The target was mitochondrial import inner membrane translocase subunit Tim50 from Dictyostelium discoideum: PGGKKYTLVIDIDALTEITKTSKYPTLYKRAGLDFFLDHLRKDYEIYLYFNGNIPQNKYEQLQFKIDTNGKYFTGLLYPETGIKERNQFSKKIEMLDRDPSKVIFIDAASPYDHPNVINIGKFKSNSKDKLLIELLPVLESF

The starting antibody Fv, numbered sequentially along each chain, was: VH: EVQLVESGGGLVQPGGSLRLSCAASGFTFSSYSMNWVRQAPGKGLEWVSYISSSGSYIYYADSVKGRFTISRDNAKNSLSLQMNSLRDEDTAVYYCARETVEYDSYGMDVWGQGTTVTVSS VL: DIQMTQSPSSVSASVGDRVTITCRASQGISSWLAWYQQKPGKAPKFLIYDASSLQSGVPSRFSGSGSGTDFTLTISSLQPEDFATYYCQQANSFPYTFGGGTKVEIK

Computed backbone of the complex, before any changes:
């Protein structure tokens, strides 16, 4: 809102993976996640998007695990009915009432029909990629 | 042993109030979301309310909104349901049930034995 | 709200029979579905989570399948202790909703 020039909407699957390699699922953060969010929150409002692969009763728990002190995310976006549909995502962006040219979507899957989509792929916890860190200069150049 | 024990059921007049309690033992209560589920005599299961592990997120079935209040005391390992303005249709066995903590494990994995609420004039 | 429709409402079966129970959601719920077994006078017992994963201690004769809107619970060879009422439950969104139940009874 006030004072922030751009809006980021980030698919949770681009940031984390939940694995079932033990009795209890473990949430893994993509490399550089905290550094990425902490740097960008100064100039961006940041929304965490739940893409319909995650049931509603897990949203609070996941938000807390990613943003323990409540300092990164401006808010959450999620499908109206919990059904996974890419087109519902575009409708949720429209509800933010922001200039579309100033809304950037960071996507984990196939490209959406949105002008400012950056696809960095679904994070897999056995990956050591540095895509979040490599994306920082791009996002900071705006 | 993981256990949930409900108490506080009884006979009450329409319009009256009851407070149900659920005592948890054998697990770290503060790590689990909790539910109340009820079952009217001869009928199926009906979800009533949910409270997140911290108590920050609370949801109710439409049939009980504004009349029932779920709460938890993590220091005492206790879940509660305050039921006000009771109606005949609230007559049921009330179960407390523990939500699984796994993100793609969906369900209530531990149930108490239930406490019976009868609303009758 | 997501309606869960269970069928049949009851089934008469003999020990050793294969029993199939279906559950249909009014909207897609991915695999966010659980199955419960309830015997008279007892609390429900958690049977299957994630549509197809057996809870610890559940006999392998129980299996679940399905995703989206159509789900099935199968008992491959019915045992005397399996006579009970079975419920499906969606955990996709609040309010959580249960199917109407399927009573499996002795023929």
């Amino acid at each position: 809102p006030g004072g922030k020039k751009y809006t980021l909407v980030i698919d949770i699957d681009a940031l984390t993976e939940i694995t079932k390699t033990s009795k209890y699922p473990t949430l893994y953060k993509r490399a550089g996640l905290d550094f990425f969010l902490d740097h960008l929150r100064k100039d961006y409002e940041i929304y965490l998007y739940f893409n319909g692969n995650i049931p509603q009763n897990k949203y609070e728990q996941l938000q807390f695990k990613i943003d323990t002190n409540g300092k990164y995310f401006t808010g959450l976006l999620y499908p109206e009915t919990g059904i996974k549909e890419r087109n519902q995502f575009s409708k949720k962006i429209e509800m933010l009432d922001r200039d579309p040219s100033k809304v950037i979507f960071i996507d984990a899957a196939s490209p959406y029909d949105h002008p400012n989509v950056i696809n960095i792929g679904k994070f897999k916890s056995n990956s050591k990629d540095k895509l979040l860190i490599e994306l920082l200069p791009v996002l900071e150049s705006f | 042993e993981v256990q949930l024990v409900e108490s506080g059921g009884g006979l009450v007049q329409p319009g009256g109030s009851l407070r149900l309690s659920c005592a948890a033992s054998g697990f770290t209560f503060s790590s689990y979301s909790m539910n109340w589920v009820r079952q009217a005599p001869g009928k199926g299961l009906e979800w009533v309310s949910y409270i997140s592990s911290s108590g920050s997120y609370i949801y109710y079935a439409d049939s009980v909104k504004g009349r029932f209040t779920i709460s938890r005391d993590n220091a005492k390992n206790s879940l509660s349901l305050q039921m006000n303005s009771l109606r005949d249709e609230d007559t049921a066995v009330y179960y407390c049930a523990r939500e699984t903590v796994e993100y793609d494990s969906y369900g209530m994995d531990v149930w108490g034995q239930g406490t019976t609420v009868t609303v009758s004039s | 709200d997501i309606q869960m429709t269970q069928s049949p409402s009851s089934v008469s079966a003999s020990v050793g029979d294969r029993v199939t129970i279906t559950c249909r959601a009014s909207q897609g719920i991915s695999s966010w579905l659980a199955w419960y077994q309830q015997k008279p006078g007892k609390a429900p017992k958690f049977l299957i989570y994630d549509a197809s994963s057996l809870q610890s201690g559940v006999p392998s004769r129980f299996s679940g399948s399905g995703s989206g809107t159509d789900f099935t619970l199968t008992i491959s060879s019915l045992q005397p202790e399996d006579f009970a009422t079975y419920y499906c439950q969606q955990a996709n969104s609040f309010p959580y909703t249960f199917g109407g139940g399927t009573k499996v009874e002795i023929k």

All structures and binding effects here came from computation rather than measurement.

Trial 1 combined heavy-chain G55S and V101Y with light-chain D50A. The starting antibody had no reliably modelled position on the target, so the old residues had no assignable contacts. Predicted binding stayed equally poor, and the start remained the parent sequence, the design on which edits were made.

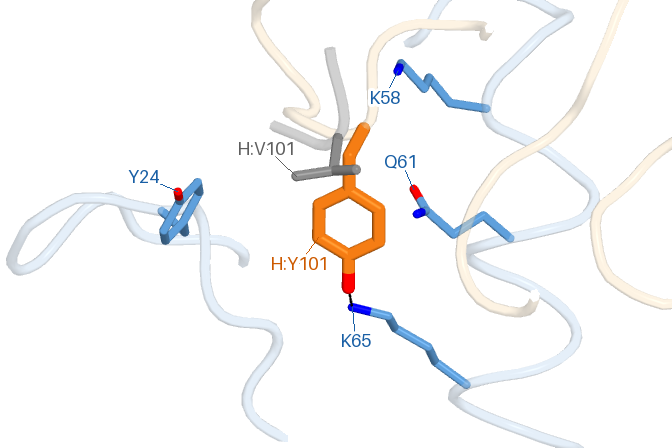
Heavy-chain V101Y is shown with the old side chain in gray, the new one in orange, and target Y24, K58, Q61 and K65 in blue. Each close-up shows one of several predicted models, with close polar atoms joined by dashes; the discussion ignores those that don't recur across predictions.

Trial 2 made heavy-chain Y103W and light-chain S30Y and D50A, again at positions with unknown partners. The predicted effect was neutral. The antibody still lacked a dependable placement, and the edits were dropped.

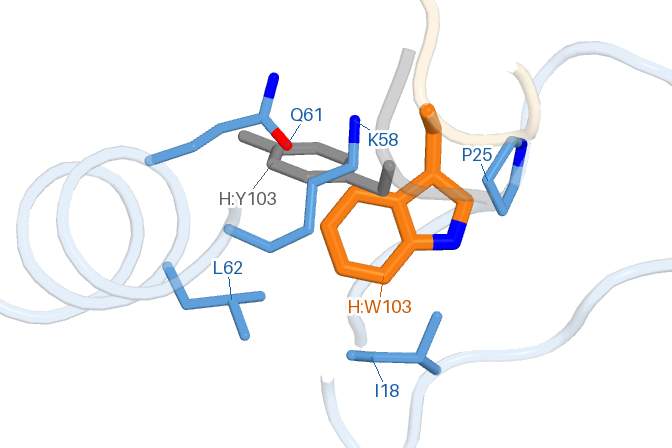
Heavy-chain Y103W appears with target I18, P25, K58 and L62, the old binder overlaid on the new pose.

Trial 3 introduced heavy-chain S54R and Y103W and light-chain D50A into the same unplaced antibody. Predicted affinity was just as poor, and the placement remained uncertain. This variant nevertheless became the parent sequence, so its edits were carried forward without evidence of benefit.

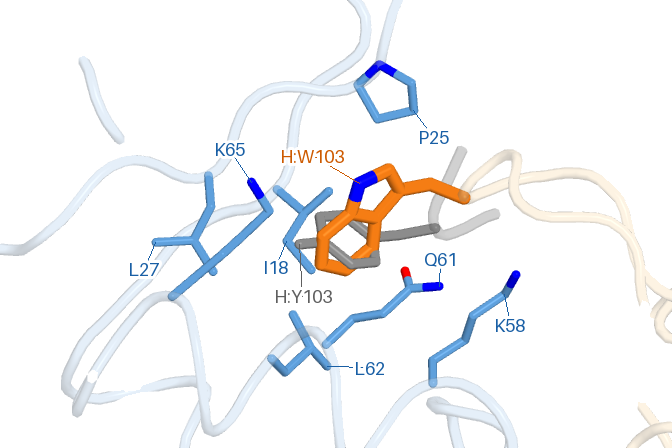
Heavy-chain Y103W is drawn with target I18, P25, L27, L62 and K65.

Trial 4 made heavy-chain R54S and W103F, neither old residue having trustworthy contacts. Predicted binding was unchanged. Restoring serine and shrinking the aromatic ring left the binding mode unresolved, and the parent sequence stood.

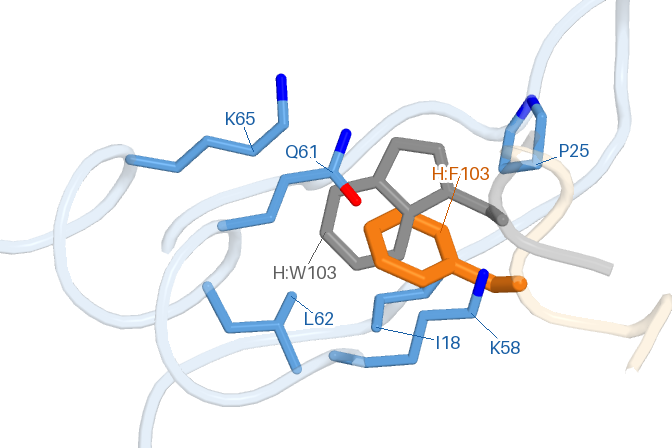
Heavy-chain W103F is shown with target I18, P25, K58 and L62.

Trial 5 joined heavy-chain S33N to the reversions R54S and W103Y, all at sites with undefined contacts. The predicted effect was again neutral. No convincing interface emerged, and nothing was kept.

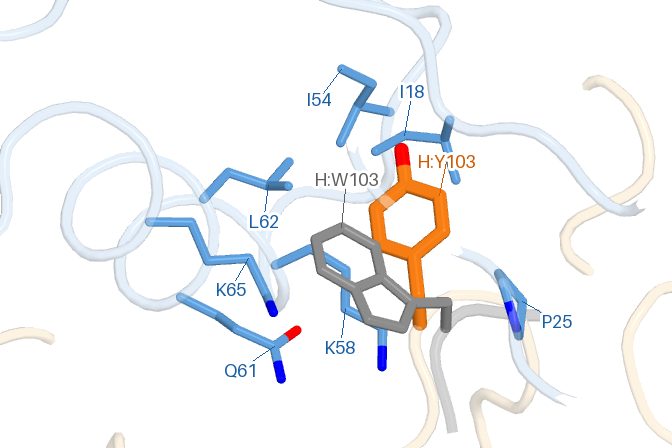
Heavy-chain W103Y appears with target I18, P25, I54 and L62.

Trial 6 made heavy-chain Y50W in CDR-H2, light-chain S30Y in CDR-L1 and light-chain S93R in CDR-L3. What the old residues touched was unknown. Predicted affinity was far higher, and all three edits entered the parent sequence. In the now defined interface, heavy-chain W50 rested against target N57, and light-chain Y30 covered target loop residues G52 and N53. Light-chain R93 lay along target Q56 and hydrogen-bonded to target Y59 and the I54 backbone. Broad rings can cover exposed loop surface, and arginine reaches acceptors that serine cannot. Together these probably anchored the antibody around the start of the target's Q56–K65 helix, although no single edit could be credited.

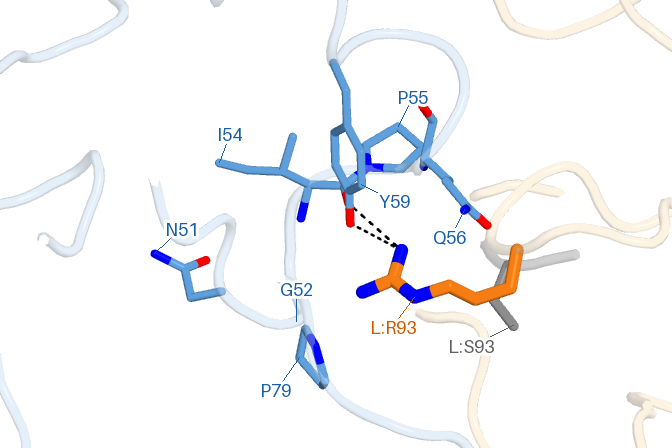
Light-chain S93R is drawn with target I54, P55, Q56 and Y59.

Trial 7 paired heavy-chain D104Y in CDR-H3 with light-chain A91T in CDR-L3. The aspartate had touched target S22, and the alanine's backbone had hydrogen-bonded to target N57. Predicted affinity was about the same, and neither edit was retained. The tyrosine met target K20 and P25, while neighboring heavy-chain W103 traded target K58 for Q61, suggesting rearrangement without net gain. The threonine preserved the backbone bond, which needed no particular side-chain group.

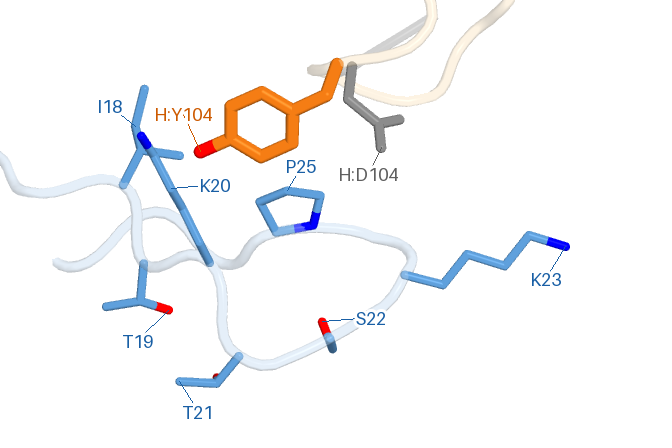
Heavy-chain D104Y is shown with target K20, S22 and P25.

Trial 8 made heavy-chain V101I and E102D in CDR-H3. The valine had grazed target K58 and Q61, while the glutamate had touched target K23 and bonded to K58 through its own backbone. The predicted effect was essentially neutral, leaving the parent sequence in place. The isoleucine remained peripheral, and the aspartate kept the old contacts while adding a salt bridge to target K23. That gain may have been offset by light-chain R93 losing its hold on target I54 and Q56.

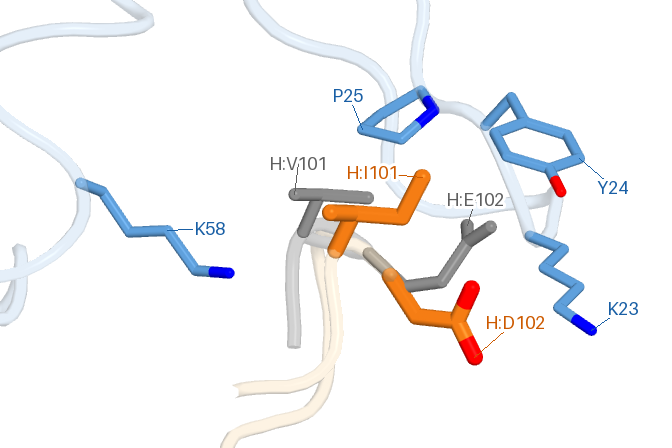
Heavy-chain E102D and V101I appear with target K23, Y24, P25 and K58.

Trial 9 tested heavy-chain V101T and Y106F in the same loop. The valine had only brushed target K58 and Q61, whereas the tyrosine had leaned on target P55 and K58. Predicted binding hardly moved, and both edits were discarded. The threonine matched the valine's light contacts, and the phenylalanine only skimmed target N57. The tyrosine hydroxyl therefore seemed dispensable here, though contacts also shifted elsewhere.

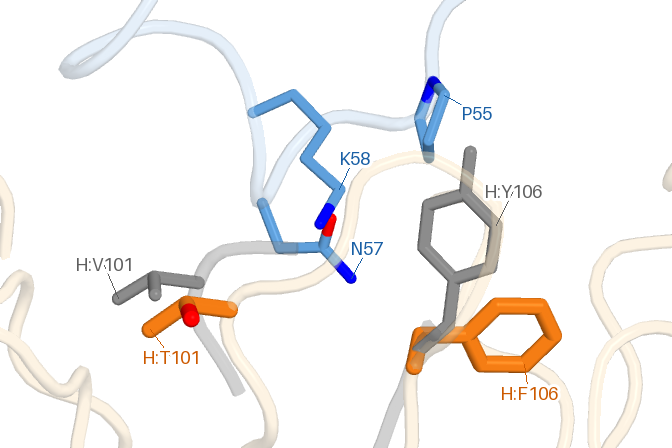
Heavy-chain V101T and Y106F are drawn with target P55, N57 and K58.

Trial 10 made heavy-chain S53Y and R54S in CDR-H2. The old serine's backbone had hydrogen-bonded to target E60, and the arginine had lain against target E60 and F64. Predicted affinity stayed about level, so the parent sequence was unchanged. The tyrosine covered target E60 and Q61, and the new serine hydrogen-bonded to E60, but heavy-chain S52 and S56 lost their contacts with that glutamate. The ring's added surface may have been balanced by these losses and the arginine's removal.

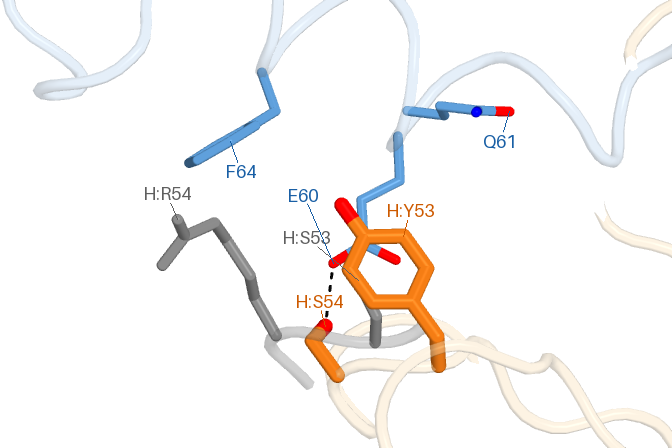
Heavy-chain R54S and S53Y are shown with target E60, Q61 and F64.

Trial 11 combined heavy-chain S53Y with W103F. The serine had made its backbone bond to target E60, and the tryptophan had sat among target I18, P25, K58 and L62. The pair was predicted to strengthen binding and was carried forward. The tyrosine again covered target E60 and Q61, while the phenylalanine gave up K58 but kept the nonpolar I18, P25 and L62. The tyrosine may have helped with heavy-chain R54 still beside it, or the smaller ring may have fitted the hydrophobic patch better. The trials did not separate these explanations.

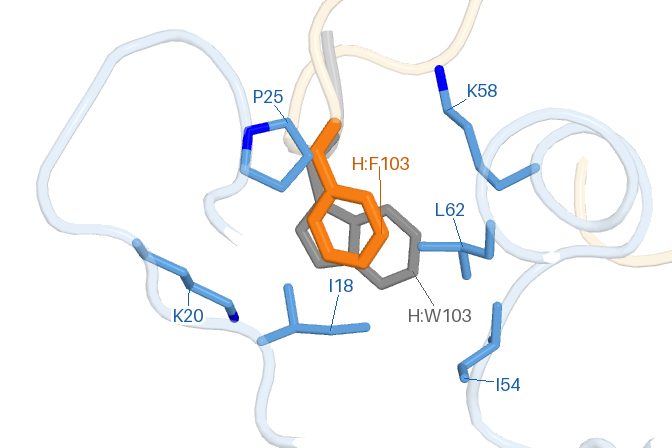
Heavy-chain W103F appears with target I18, P25, K58 and L62.

Trial 12 made heavy-chain S33H in CDR-H1 and light-chain A91Y. The serine had lacked a consistent target partner, and the alanine's backbone had bonded to target N57. The predicted effect was positive, and both edits joined the parent sequence. The histidine hydrogen-bonded to target Q61 and the N57 backbone, while the tyrosine lay against target P55 in place of the old bond. Heavy-chain R54 also gained a salt bridge to target E60. Histidine's two ring nitrogens can link polar groups, and aromatic rings pack well against proline, so either edit could plausibly have contributed.

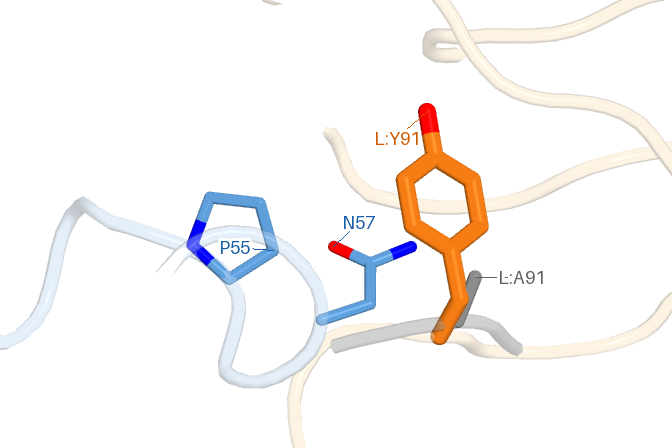
Light-chain A91Y is drawn with target P55 and N57.

Trial 13 paired heavy-chain Y106H with light-chain Y30L. In this parent sequence, the heavy-chain tyrosine had only grazed target N57, while the light-chain tyrosine had covered target G52 and N53. Predicted affinity was lower, and the edits were dropped. The histidine touched target K58, and the leucine met target N53 and G82 but left G52. Light-chain W32 lost its hydrogen bond to the target N53 backbone, as did light-chain R93 to target Y59. Replacing a flat ring with a branched side chain may have loosened this region, although the histidine could also have been responsible.

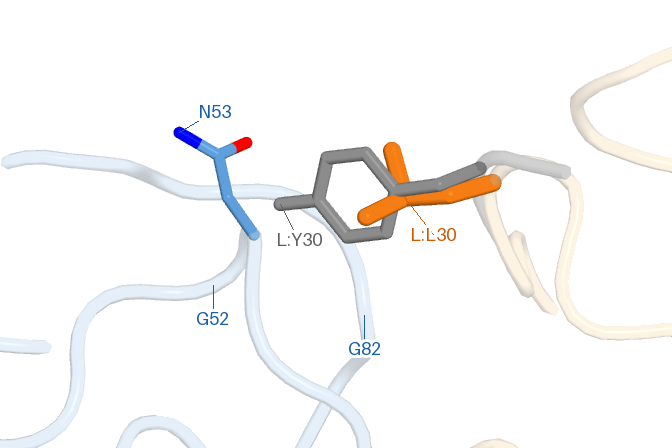
Light-chain Y30L is shown with target G52, N53 and G82.

Trial 14 made light-chain Q27N alone, shortening a CDR-L1 residue that had touched target T81. The edit was predicted to leave binding about the same and was not kept. The asparagine still reached T81, suggesting that this edge position tolerated either amide length.

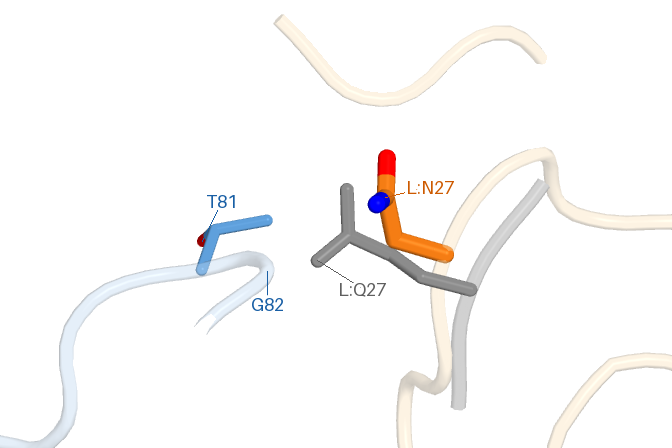
Light-chain Q27N appears with target T81 and G82.

The best design overall came from trial 12, with far higher predicted affinity than the start and an interface modelled with moderate confidence. It carried heavy-chain S33H, Y50W, S53Y, S54R and Y103F, and light-chain S30Y, D50A, A91Y and S93R.

Its sequence was: VH: EVQLVESGGGLVQPGGSLRLSCAASGFTFSSYHMNWVRQAPGKGLEWVSWISYRGSYIYYADSVKGRFTISRDNAKNSLSLQMNSLRDEDTAVYYCARETVEFDSYGMDVWGQGTTVTVSS VL: DIQMTQSPSSVSASVGDRVTITCRASQGIYSWLAWYQQKPGKAPKFLIYAASSLQSGVPSRFSGSGSGTDFTLTISSLQPEDFATYYCQQYNRFPYTFGGGTKVEIK

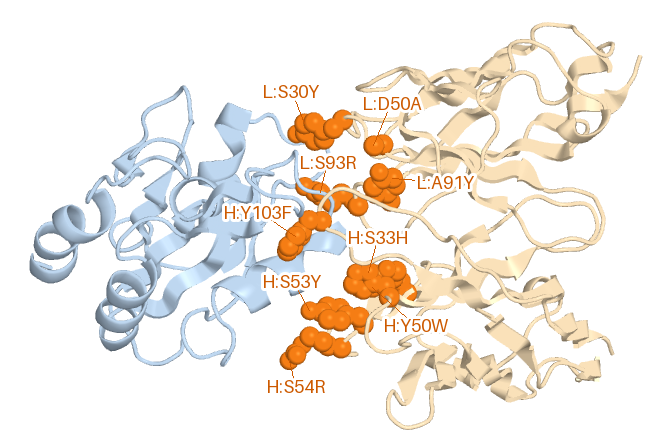
The whole final complex is shown with the target in pale blue, the binder in pale orange, and side chains differing from the start as orange spheres.

The predictions favored a binder that surrounded the target's Q56–K65 helix with rings and hydrogen-bonding partners. On the heavy chain, this meant tryptophan at 50 against target N57, histidine at 33 linking N57 and Q61, and tyrosine at 53 with arginine at 54 around the acidic E60. Phenylalanine at heavy-chain 103 served the target's hydrophobic patch around I18 and L62. On the light chain, they favored aromatic side chains at 30, 32 and 91 over the target's G52–P55 loop, and a long hydrogen-bond donor at 93 reaching target Y59 and the I54 backbone. Because the gains came from grouped edits, the support was for these combinations.

The predictions gave little reason to pursue the edits tried at heavy-chain 101, 102 and 104 or light-chain 27, even where contacts were added. The change they argued against was light-chain Y30L together with heavy-chain Y106H, which removed aromatic cover from the target loop and cost nearby hydrogen bonds.